The target was the Co-chaperone DjlA N-terminal domain-containing protein.

Target sequence: MRLEMLDKHLAEKIKVVSEEKRRSAVRVACELAVQICPVDLHVVDESLRQLLSGYKLSIEQVSKLERLAAQLDEEYFNLHDSQNEERELNPQALHLFSQARAVSALAFAGRDDSIESATEAIYEAASAIDDGQVLNAVFSVLSEI

Starting antibody Fv, numbered sequentially along its heavy (H:) and light (L:) chains: VH: QVQLVQSGAEVKKPGSSVKVSCKASGYTFNNQFIHWVRQAPGQGLEWMGWINIKSGSTQYNEKFKGRVTITADKSTSTAYMELSSLRSEDTAVYYCARDDYFGFYWGQGTTVTVSS VL: DIQMTQSPSSLSASVGDRVTITCKASQNIGKYVAWYQQKPGKAPKSLISSAGRLASGVPSRFSGSGSGTDFTLTISSLQPEDFATYFCQQLYSAETTFGQGTKVEIK

Predicted starting complex, target first:
């Protein structure tokens, strides 16, 4: 479980909390990632709105999000490869990477309510930018009574 | 261009310790994981552990029974691996690798020879 | 622990041959697989990420495929510089593991 690499205690806690708390943690993670790393596309805005409202995403919506994340990753690789890797920050490549993570978080969150999908959604959201903000927000939700 | 530069080769006596450095240059995205992997002569790759340079969090391969310690200096983007109670079986090339979300990018390797 | 079982452990091939190397995971790992090439005395070099994404500067004769438990690295027309050892890696768990390697030798 990749989330253990970011915070082992949080990864263990997400497994034992109620399904309602787990869904709330996923929603706050996705909302924060999309707010910090916005993608100006209808499917992203609508998917976030539906998740925050408690609606399930259709299989078609999840597939669109997965394809969009893959497309953003491909654009990242095209820039990363042409910019002499890891010598210097490429702000556009970094931005594409972050957008892909935010979209991927939505896709995992919309896929199902499993613990695996929840931990992957949180990991992707926390990878979108400074992972301290997402993890802190998730921890706060999981600590509420 | 090389983005991970490791310290030079070491010759050590059994029972001693070795500390290998790995300086990362350039930037990674939000995760700054450095892994340590060793390869004995003619053998495959053996994962030893990782550190998140940003948080200092670590995870180790249980096989080393607490003989390995991985540390980092965030201000210099340098990771360190210390292996204690050296045995002849610890003779290997020690690699650091940057985990760039999609896979590993490797340092040049550090040969450690443990002999009487 | 997720075990990665590579086959074959070695093979002999001629320049121009199609070479196929397989890697089987002990559980479903999605597409979280990377492939590396290693020449004697050198560090591993990235070839493939995400099961099928070609790394920067890697010739198009290299390709990767698979999802779930079964993964394949293919060299469509072997070149002299491709004689090396190849490793797969799972990146699904926090404790990454490698296949045992496949040595590709000249026939």
């Amino acid at each position: 479980m990749r989330l253990e690499m970011l915070d082992k205690h949080l990864a263990e806690k997400i497994k034992v909390v109620s399904e309602e708390k787990r869904r709330s943690a996923v929603r706050v993670a996705c909302e924060l990632a999309v707010q910090i790393c916005p993608v100006d596309l209808h499917v992203v805005d609508e998917s976030l709105r539906q998740l925050l409202s408690g609606y399930k995403l259709s299989i078609e919506q999840v597939s669109k999000l997965e394809r969009l994340a893959a497309q953003l990753d491909e654009e990242y690789f095209n820039l990363h490869d042409s910019q002499n890797e890891e010598r210097e920050l490429n702000p556009q490549a970094l931005h594409l990477f972050s957008q892909a993570r935010a979209v991927s978080a939505l896709a995992f969150a919309g896929r199902d309510d499993s613990i695996e999908s929840a931990t992957e959604a949180i990991y992707e959201a926390a990878s979108a930018i400074d992972d301290g903000q997402v993890l802190n927000a998730v921890f706060s939700v999981l600590s509420e009574i | 261009q090389v983005q991970l530069v490791q310290s030079g080769a070491e010759v050590k006596k059994p029972g001693s310790s070795v500390k290998v450095s790995c300086k990362a240059s350039g930037y990674t995205f939000n995760n700054q994981f450095i892994h340590w992997v060793r390869q004995a002569p003619g053998q495959g790759l053996e994962w030893m552990g990782w550190i998140n340079i940003k948080s200092g969090s670590t995870q180790y391969n249980e096989k080393f029974k607490g003989r390995v310690t991985i540390t980092a200096d965030k201000s210099t983007s340098t990771a360190y691996m210390e292996l204690s109670s050296l045995r002849s079986e610890d003779t290997a090339v020690y690699y650091c690798a940057r985990d760039d979300y999609f896979g590993f990018y490797w340092g040049q390797g550090t040969t450690v020879t443990v002999s009487s | 622990d997720i075990q990665m079982t590579q086959s074959p452990s070695s093979l002999s091939a001629s320049v121009g041959d199609r070479v196929t190397i397989t890697c089987k995971a002990s559980q479903n790992i999605g597409k979280y697989v990377a492939w590396y090439q290693q020449k004697p005395g050198k560090a591993p070099k990235s070839l493939i990420s995400s099961a099928g994404r070609l790394a920067s500067g890697v010739p198009s004769r290299f390709s990767g495929s698979g999802s779930g438990t079964d993964f394949t690295l293919t060299i469509s027309s072997l070149q002299p510089e491709d004689f090396a050892t190849y490793f797969c890696q799972q990146l699904y768990s926090a404790e990454t593991t490698f296949g045992q390697g496949t040595k590709v030798e000249i026939k």

All structures and binding effects described here were inferred by computation, and none was measured.

## Mutant 1

The first swaps were H:F29W, H:D100T and L:Y32A. H:F29 had rested against Y76, L94 and F97 of the target, whose residues carry no prefix. H:D100 had grazed Y76 and H80, and L:Y32 had hydrogen-bonded to R2 and E120.

Compared with the starting design, predicted binding was far weaker. The antibody shifted, H:W29 traded Y76 for D130, H:T100 only brushed R2, and L:A32 made no lasting contact. Lost hydrogen bonds or the bulkier tryptophan could have been responsible.

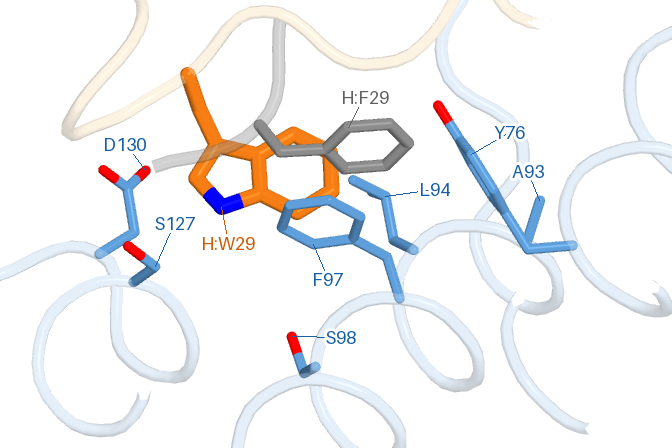
H:F29W near target Y76, L94, F97 and D130, with the old side chain gray, the new one orange and target residues blue. In every panel, a dashed line is a polar contact in that particular model; a bond that most other predictions lack is treated as absent in the text.

## Mutant 2

H:F33Y, L:S56Y and L:A94W came next. H:F33 had touched M5 and L6, L:S56 had touched D81, and L:A94 had touched M5.

Relative to the current lead, still the starting design, the swaps weakened the predicted association. H:Y33 hydrogen-bonded to the M5 backbone but left L6, while L:Y56 added S82 and L:W94 added E4. These gains perhaps failed to offset the lost L6 packing and a looser hold by H:N30.

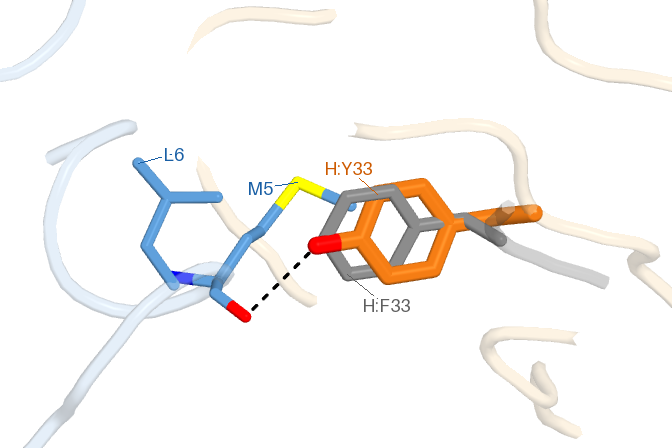
H:F33Y beside target M5 and L6.

## Mutant 3

L:S56K and L:A94S replaced the small residues lying against D81 and M5, respectively.

The pair was predicted to make the antibody bind better, and this mutant became the current lead. Both positions kept their neighbours and added hydrogen bonds, L:K56 to the N78 backbone and L:S94 to E4. Elsewhere, H:N52 bonded to the M5 backbone and the H:T58 backbone to K8. The added polar contacts probably helped, though neither swap was tested alone.

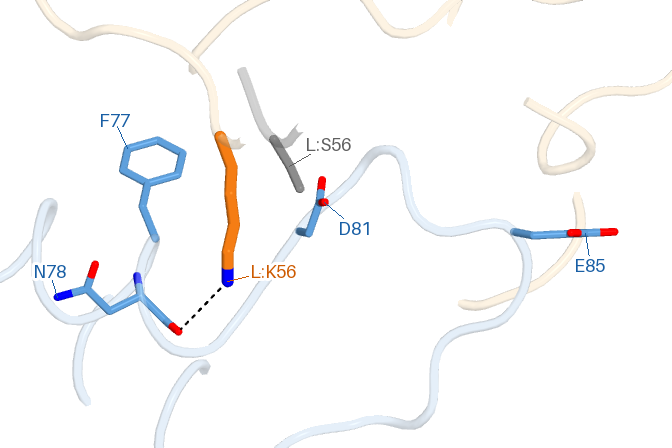
L:S56K near target F77, N78 and D81.

## Mutant 4

This mutant combined H:Y27A, H:F102L and L:S93Y. H:Y27 had hydrogen-bonded to H80 and leaned on R87 and L89. H:F102, in CDR-H3, had nestled among D73, Y76, F77 and F97, while L:S93 had skimmed M1.

The swaps severely undermined the modelled interaction. H:A27 kept only L89, H:L102 kept Y76 and F77, and L:Y93 settled against M1. Leucine plausibly filled the aromatic patch less well than a flat ring, although the other swaps may have contributed.

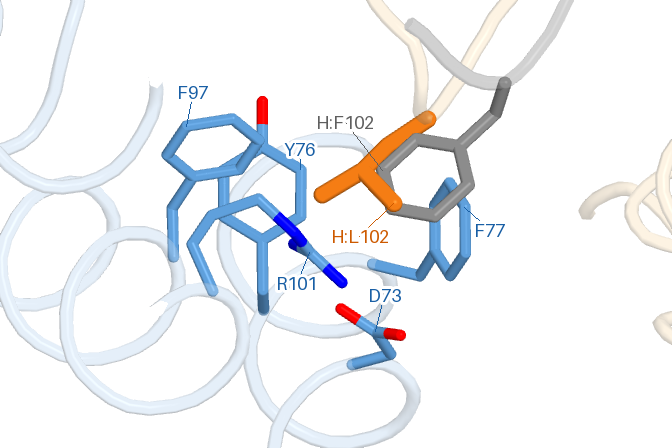
H:F102L among target D73, Y76, F77 and F97.

## Mutant 5

H:D100V and H:F102I both altered CDR-H3. In the current lead, H:D100 hydrogen-bonded to S82 and H:F102 occupied the aromatic patch.

With these swaps, binding was expected to fall far below that of the current lead. The antibody shifted, H:V100 found no stable partner, and H:I102 retained only F77. This again suggested a need for the ring, though the lost S82 bond could also have mattered.

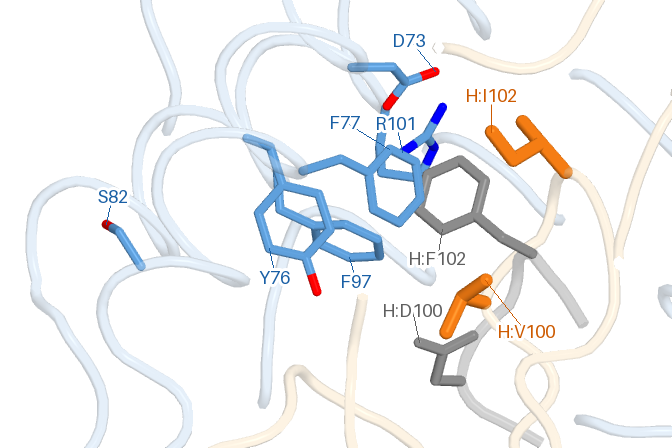
H:F102I and H:D100V near target Y76, F77, S82 and F97.

## Mutant 6

H:F33R alone replaced the CDR-H1 ring that covered M5 and L6.

Against the current lead, this mutant lost on predicted affinity. Arginine kept M5 and hydrogen-bonded to Y123, but gave up L6. As with tyrosine earlier, a new hydrogen bond seemed a poor exchange for covering these nonpolar side chains.

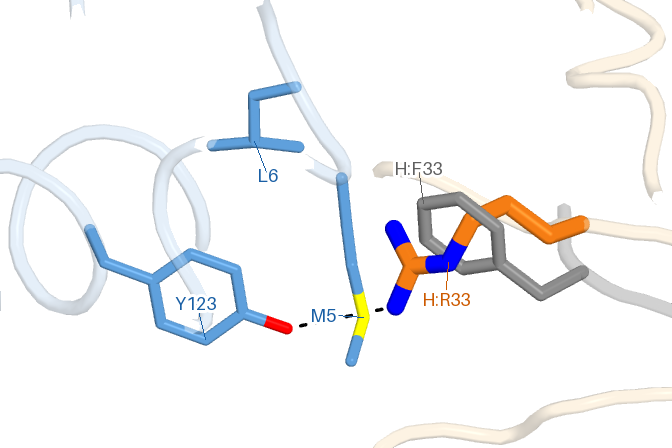
H:F33R beside target M5, L6 and Y123.

## Mutant 7

H:F29M put a flexible side chain where phenylalanine had contacted Y76, H80, L89, A93 and L94.

H:F29M and the current lead were equivalent in predicted binding, so the swap was not kept. Methionine touched only L94, and L:K56 lost its bond to N78. The ring's broad contact apparently contributed less than its extent suggested.

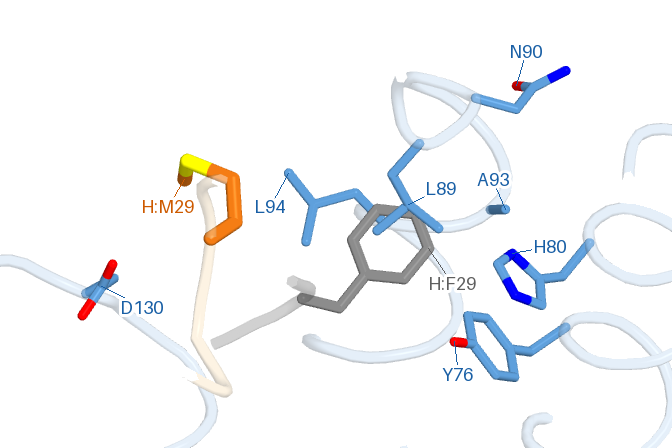
H:F29M near target Y76, H80, L89 and L94.

## Mutant 8

H:Y27N and H:F29T made CDR-H1 more polar. H:Y27 had engaged H80, R87 and L89, and H:F29 the surface around Y76 and L94.

Relative to the current lead, the swaps left the computed association about the same and were set aside. H:T29 made only glancing contact, but H:N27 hydrogen-bonded to the E88 and L89 backbones, H:N30 to S98, and H:N31 to S127. Either these bonds compensated or the rings had mattered little.

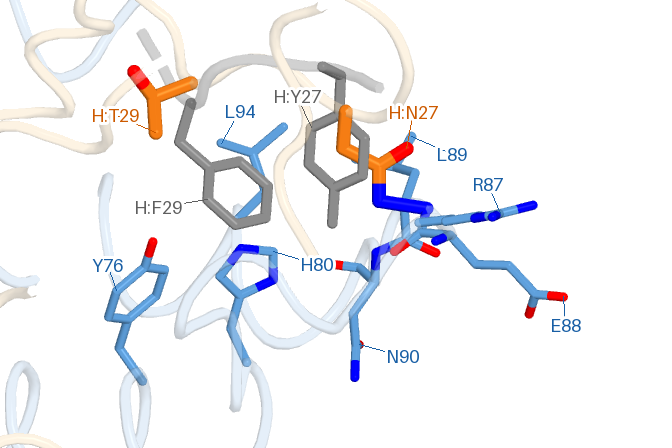
H:Y27N and H:F29T near target Y76, E88, L89 and L94.

## Mutant 9

H:N31R lengthened a CDR-H1 residue that had scarcely reached D130.

The swap was predicted to make the antibody bind better and was carried forward. H:R31 hydrogen-bonded to Y123, while H:W50 gained contact with E4 and H:F29 left H80. Arginine's reach likely made an underused position productive. No salt bridge from it appeared at this stage.

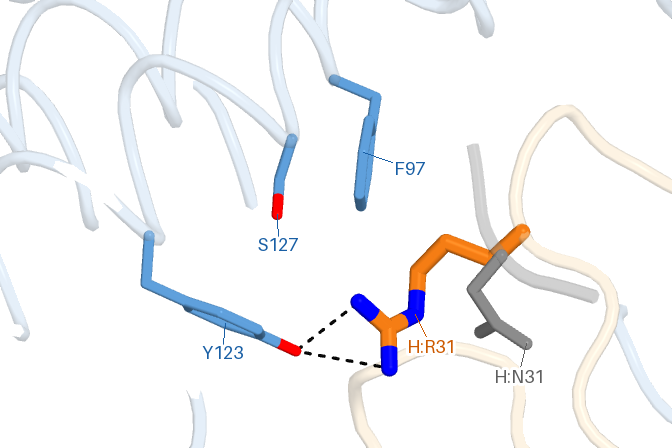
H:N31R near target F97, Y123 and S127.

## Mutant 10

L:Y32R and L:R53H were made together. L:Y32 had lain against R2 and hydrogen-bonded to it, and L:R53 had rested on F77.

The swaps left the modelled strength of the interaction essentially undisturbed, and the current lead stayed. L:H53 still touched F77. L:R32 formed a salt bridge with E120 but sat close to the positive R2, so attraction and repulsion may have cancelled.

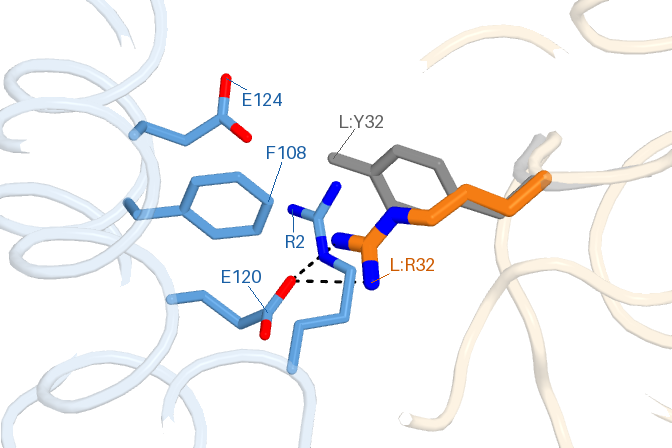
L:Y32R near target R2, E120 and E124.

## Mutant 11

Here L:Y32R was joined by H:Y101H and the reversion L:K56S. H:Y101 had sat among F97, R101, Y123 and E124, hydrogen-bonding to R101 and E124. L:Y32 had engaged R2, and L:K56 had touched D81.

With all three swaps, binding was expected to increase, and this mutant became the current lead. H:H101 kept the tyrosine's hydrogen bonds and added Y123 as a partner. L:R32 formed salt bridges with E120 and E124, and H:D99 with R2. H:R31 exchanged its Y123 bond for a salt bridge with D130, while L:Y92 lost its bond to E116. The smaller histidine may have let this charged network form, but no swap was isolated.

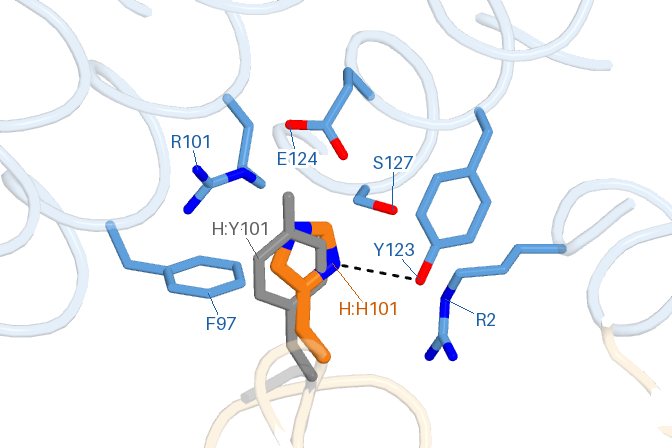
H:Y101H among target F97, R101, Y123 and E124.

## Mutant 12

H:T58I changed a CDR-H2 residue whose backbone had hydrogen-bonded to K8.

Against the current lead, it tied on predicted affinity and was not adopted. The bond persisted, and L:R32 gained some packing against E120. Because the main chain made the K8 contact, the side chain probably mattered little.

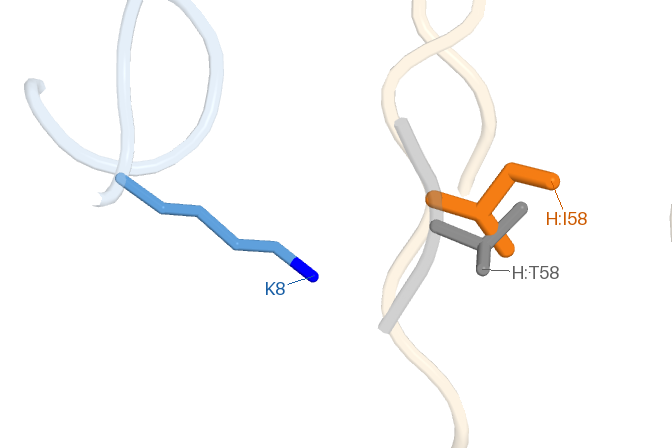
H:T58I beside target K8.

## Mutant 13

L:S56A removed the hydroxyl from the CDR-L2 serine adjoining D81.

Versus the current lead, computed binding was about equal, and serine stayed. Alanine touched D81 as well, suggesting that this contact did not depend on the hydroxyl.

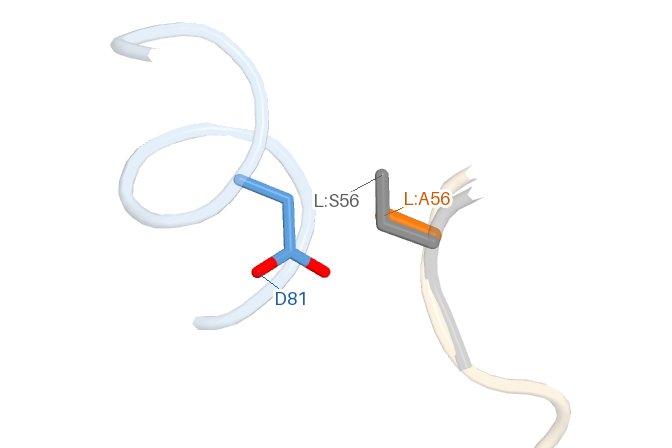
L:S56A beside target D81.

## Mutant 14

H:H101I, L:R32Q and L:S93A were combined. H:H101 had hydrogen-bonded to R101, Y123 and E124, L:R32 had paired with E120 and E124, and L:S93 had brushed M1 and R2.

Relative to the current lead, the swaps greatly weakened the predicted association. H:I101 kept only packing with F97 and Y123, L:Q32 hardly reached R2 and E120, and L:A93 stayed peripheral. H:D99 and L:L91 also lost their bonds to R2. Dismantling the polar network was the likely cause, since isoleucine's side chain cannot hydrogen-bond and glutamine has no charge.

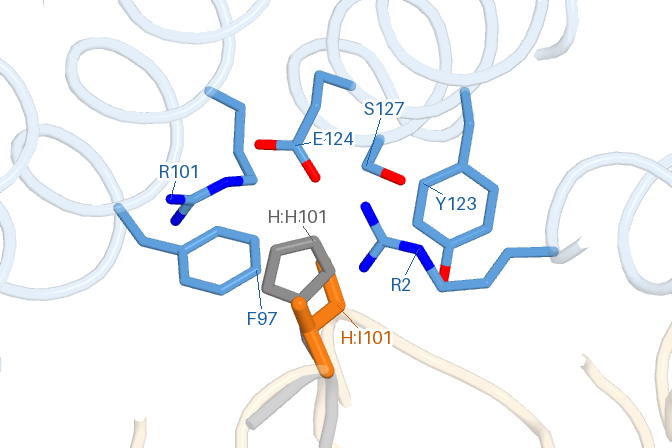
H:H101I among target F97, R101, Y123 and E124.

## Mutant 15

This mutant carried H:F29Y, H:D99I and H:F102G. By now H:F29 had no consistent contact, H:D99 paired with R2, and H:F102 lay among D73, Y76, F77, F97 and R101.

The swaps sharply undermined the predicted interaction. The antibody could not be placed reliably on the target, so no new contacts could explain the result. Removing both a salt bridge and a well-packed ring was a plausible cause.

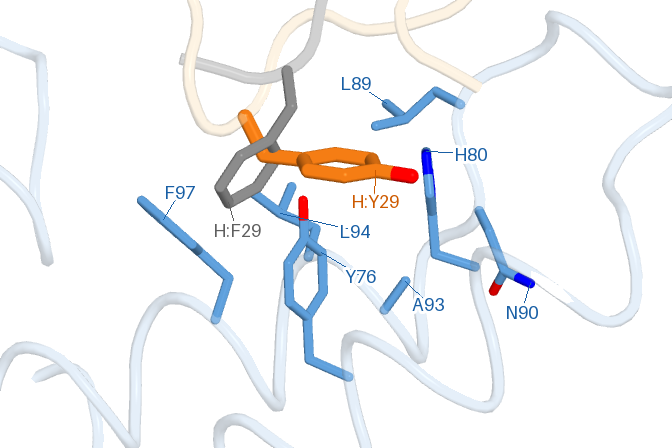
H:F29Y with target Y76, H80, L94 and F97.

## What the predictions favored

The best design was mutant 11, with far stronger predicted binding than the start. It carried H:N31R, H:Y101H, L:Y32R and L:A94S.

Final sequence: VH: QVQLVQSGAEVKKPGSSVKVSCKASGYTFNRQFIHWVRQAPGQGLEWMGWINIKSGSTQYNEKFKGRVTITADKSTSTAYMELSSLRSEDTAVYYCARDDHFGFYWGQGTTVTVSS VL: DIQMTQSPSSLSASVGDRVTITCKASQNIGKRVAWYQQKPGKAPKSLISSAGRLASGVPSRFSGSGSGTDFTLTISSLQPEDFATYFCQQLYSSETTFGQGTKVEIK

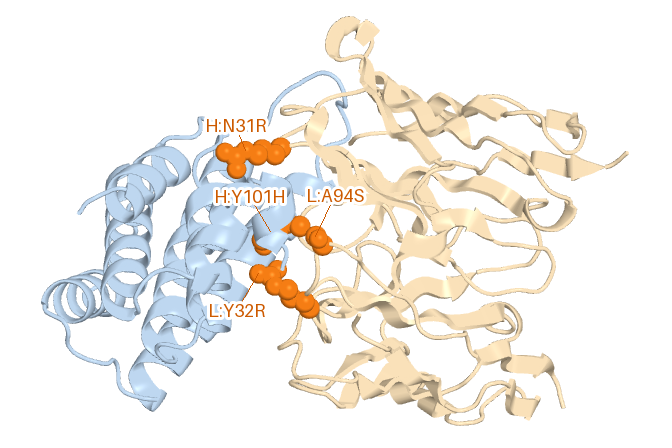
The whole final complex, with the target pale blue, the antibody pale orange and side chains that differ from the start as orange spheres.

The predictions favored phenylalanine at H:102, against target Y76, F77 and F97, and at H:33, over M5 and L6. They also favored a polar network, supported as a group: a hydrogen-bonding ring at H:101 facing R101, Y123 and E124, a positive side chain at L:32 for E120 and E124, and an acid at H:99 for R2. Around it, a long basic residue suited H:31, within reach of Y123 or D130, and a small hydroxyl appeared to suit L:94 beside E4.

H:27, H:29, H:58 and L:56 each tolerated some change. The predictions argued against arginine at H:33, and against combinations that replaced the H:102 ring with an aliphatic residue or glycine, or stripped the polar bonds from H:101 and L:32.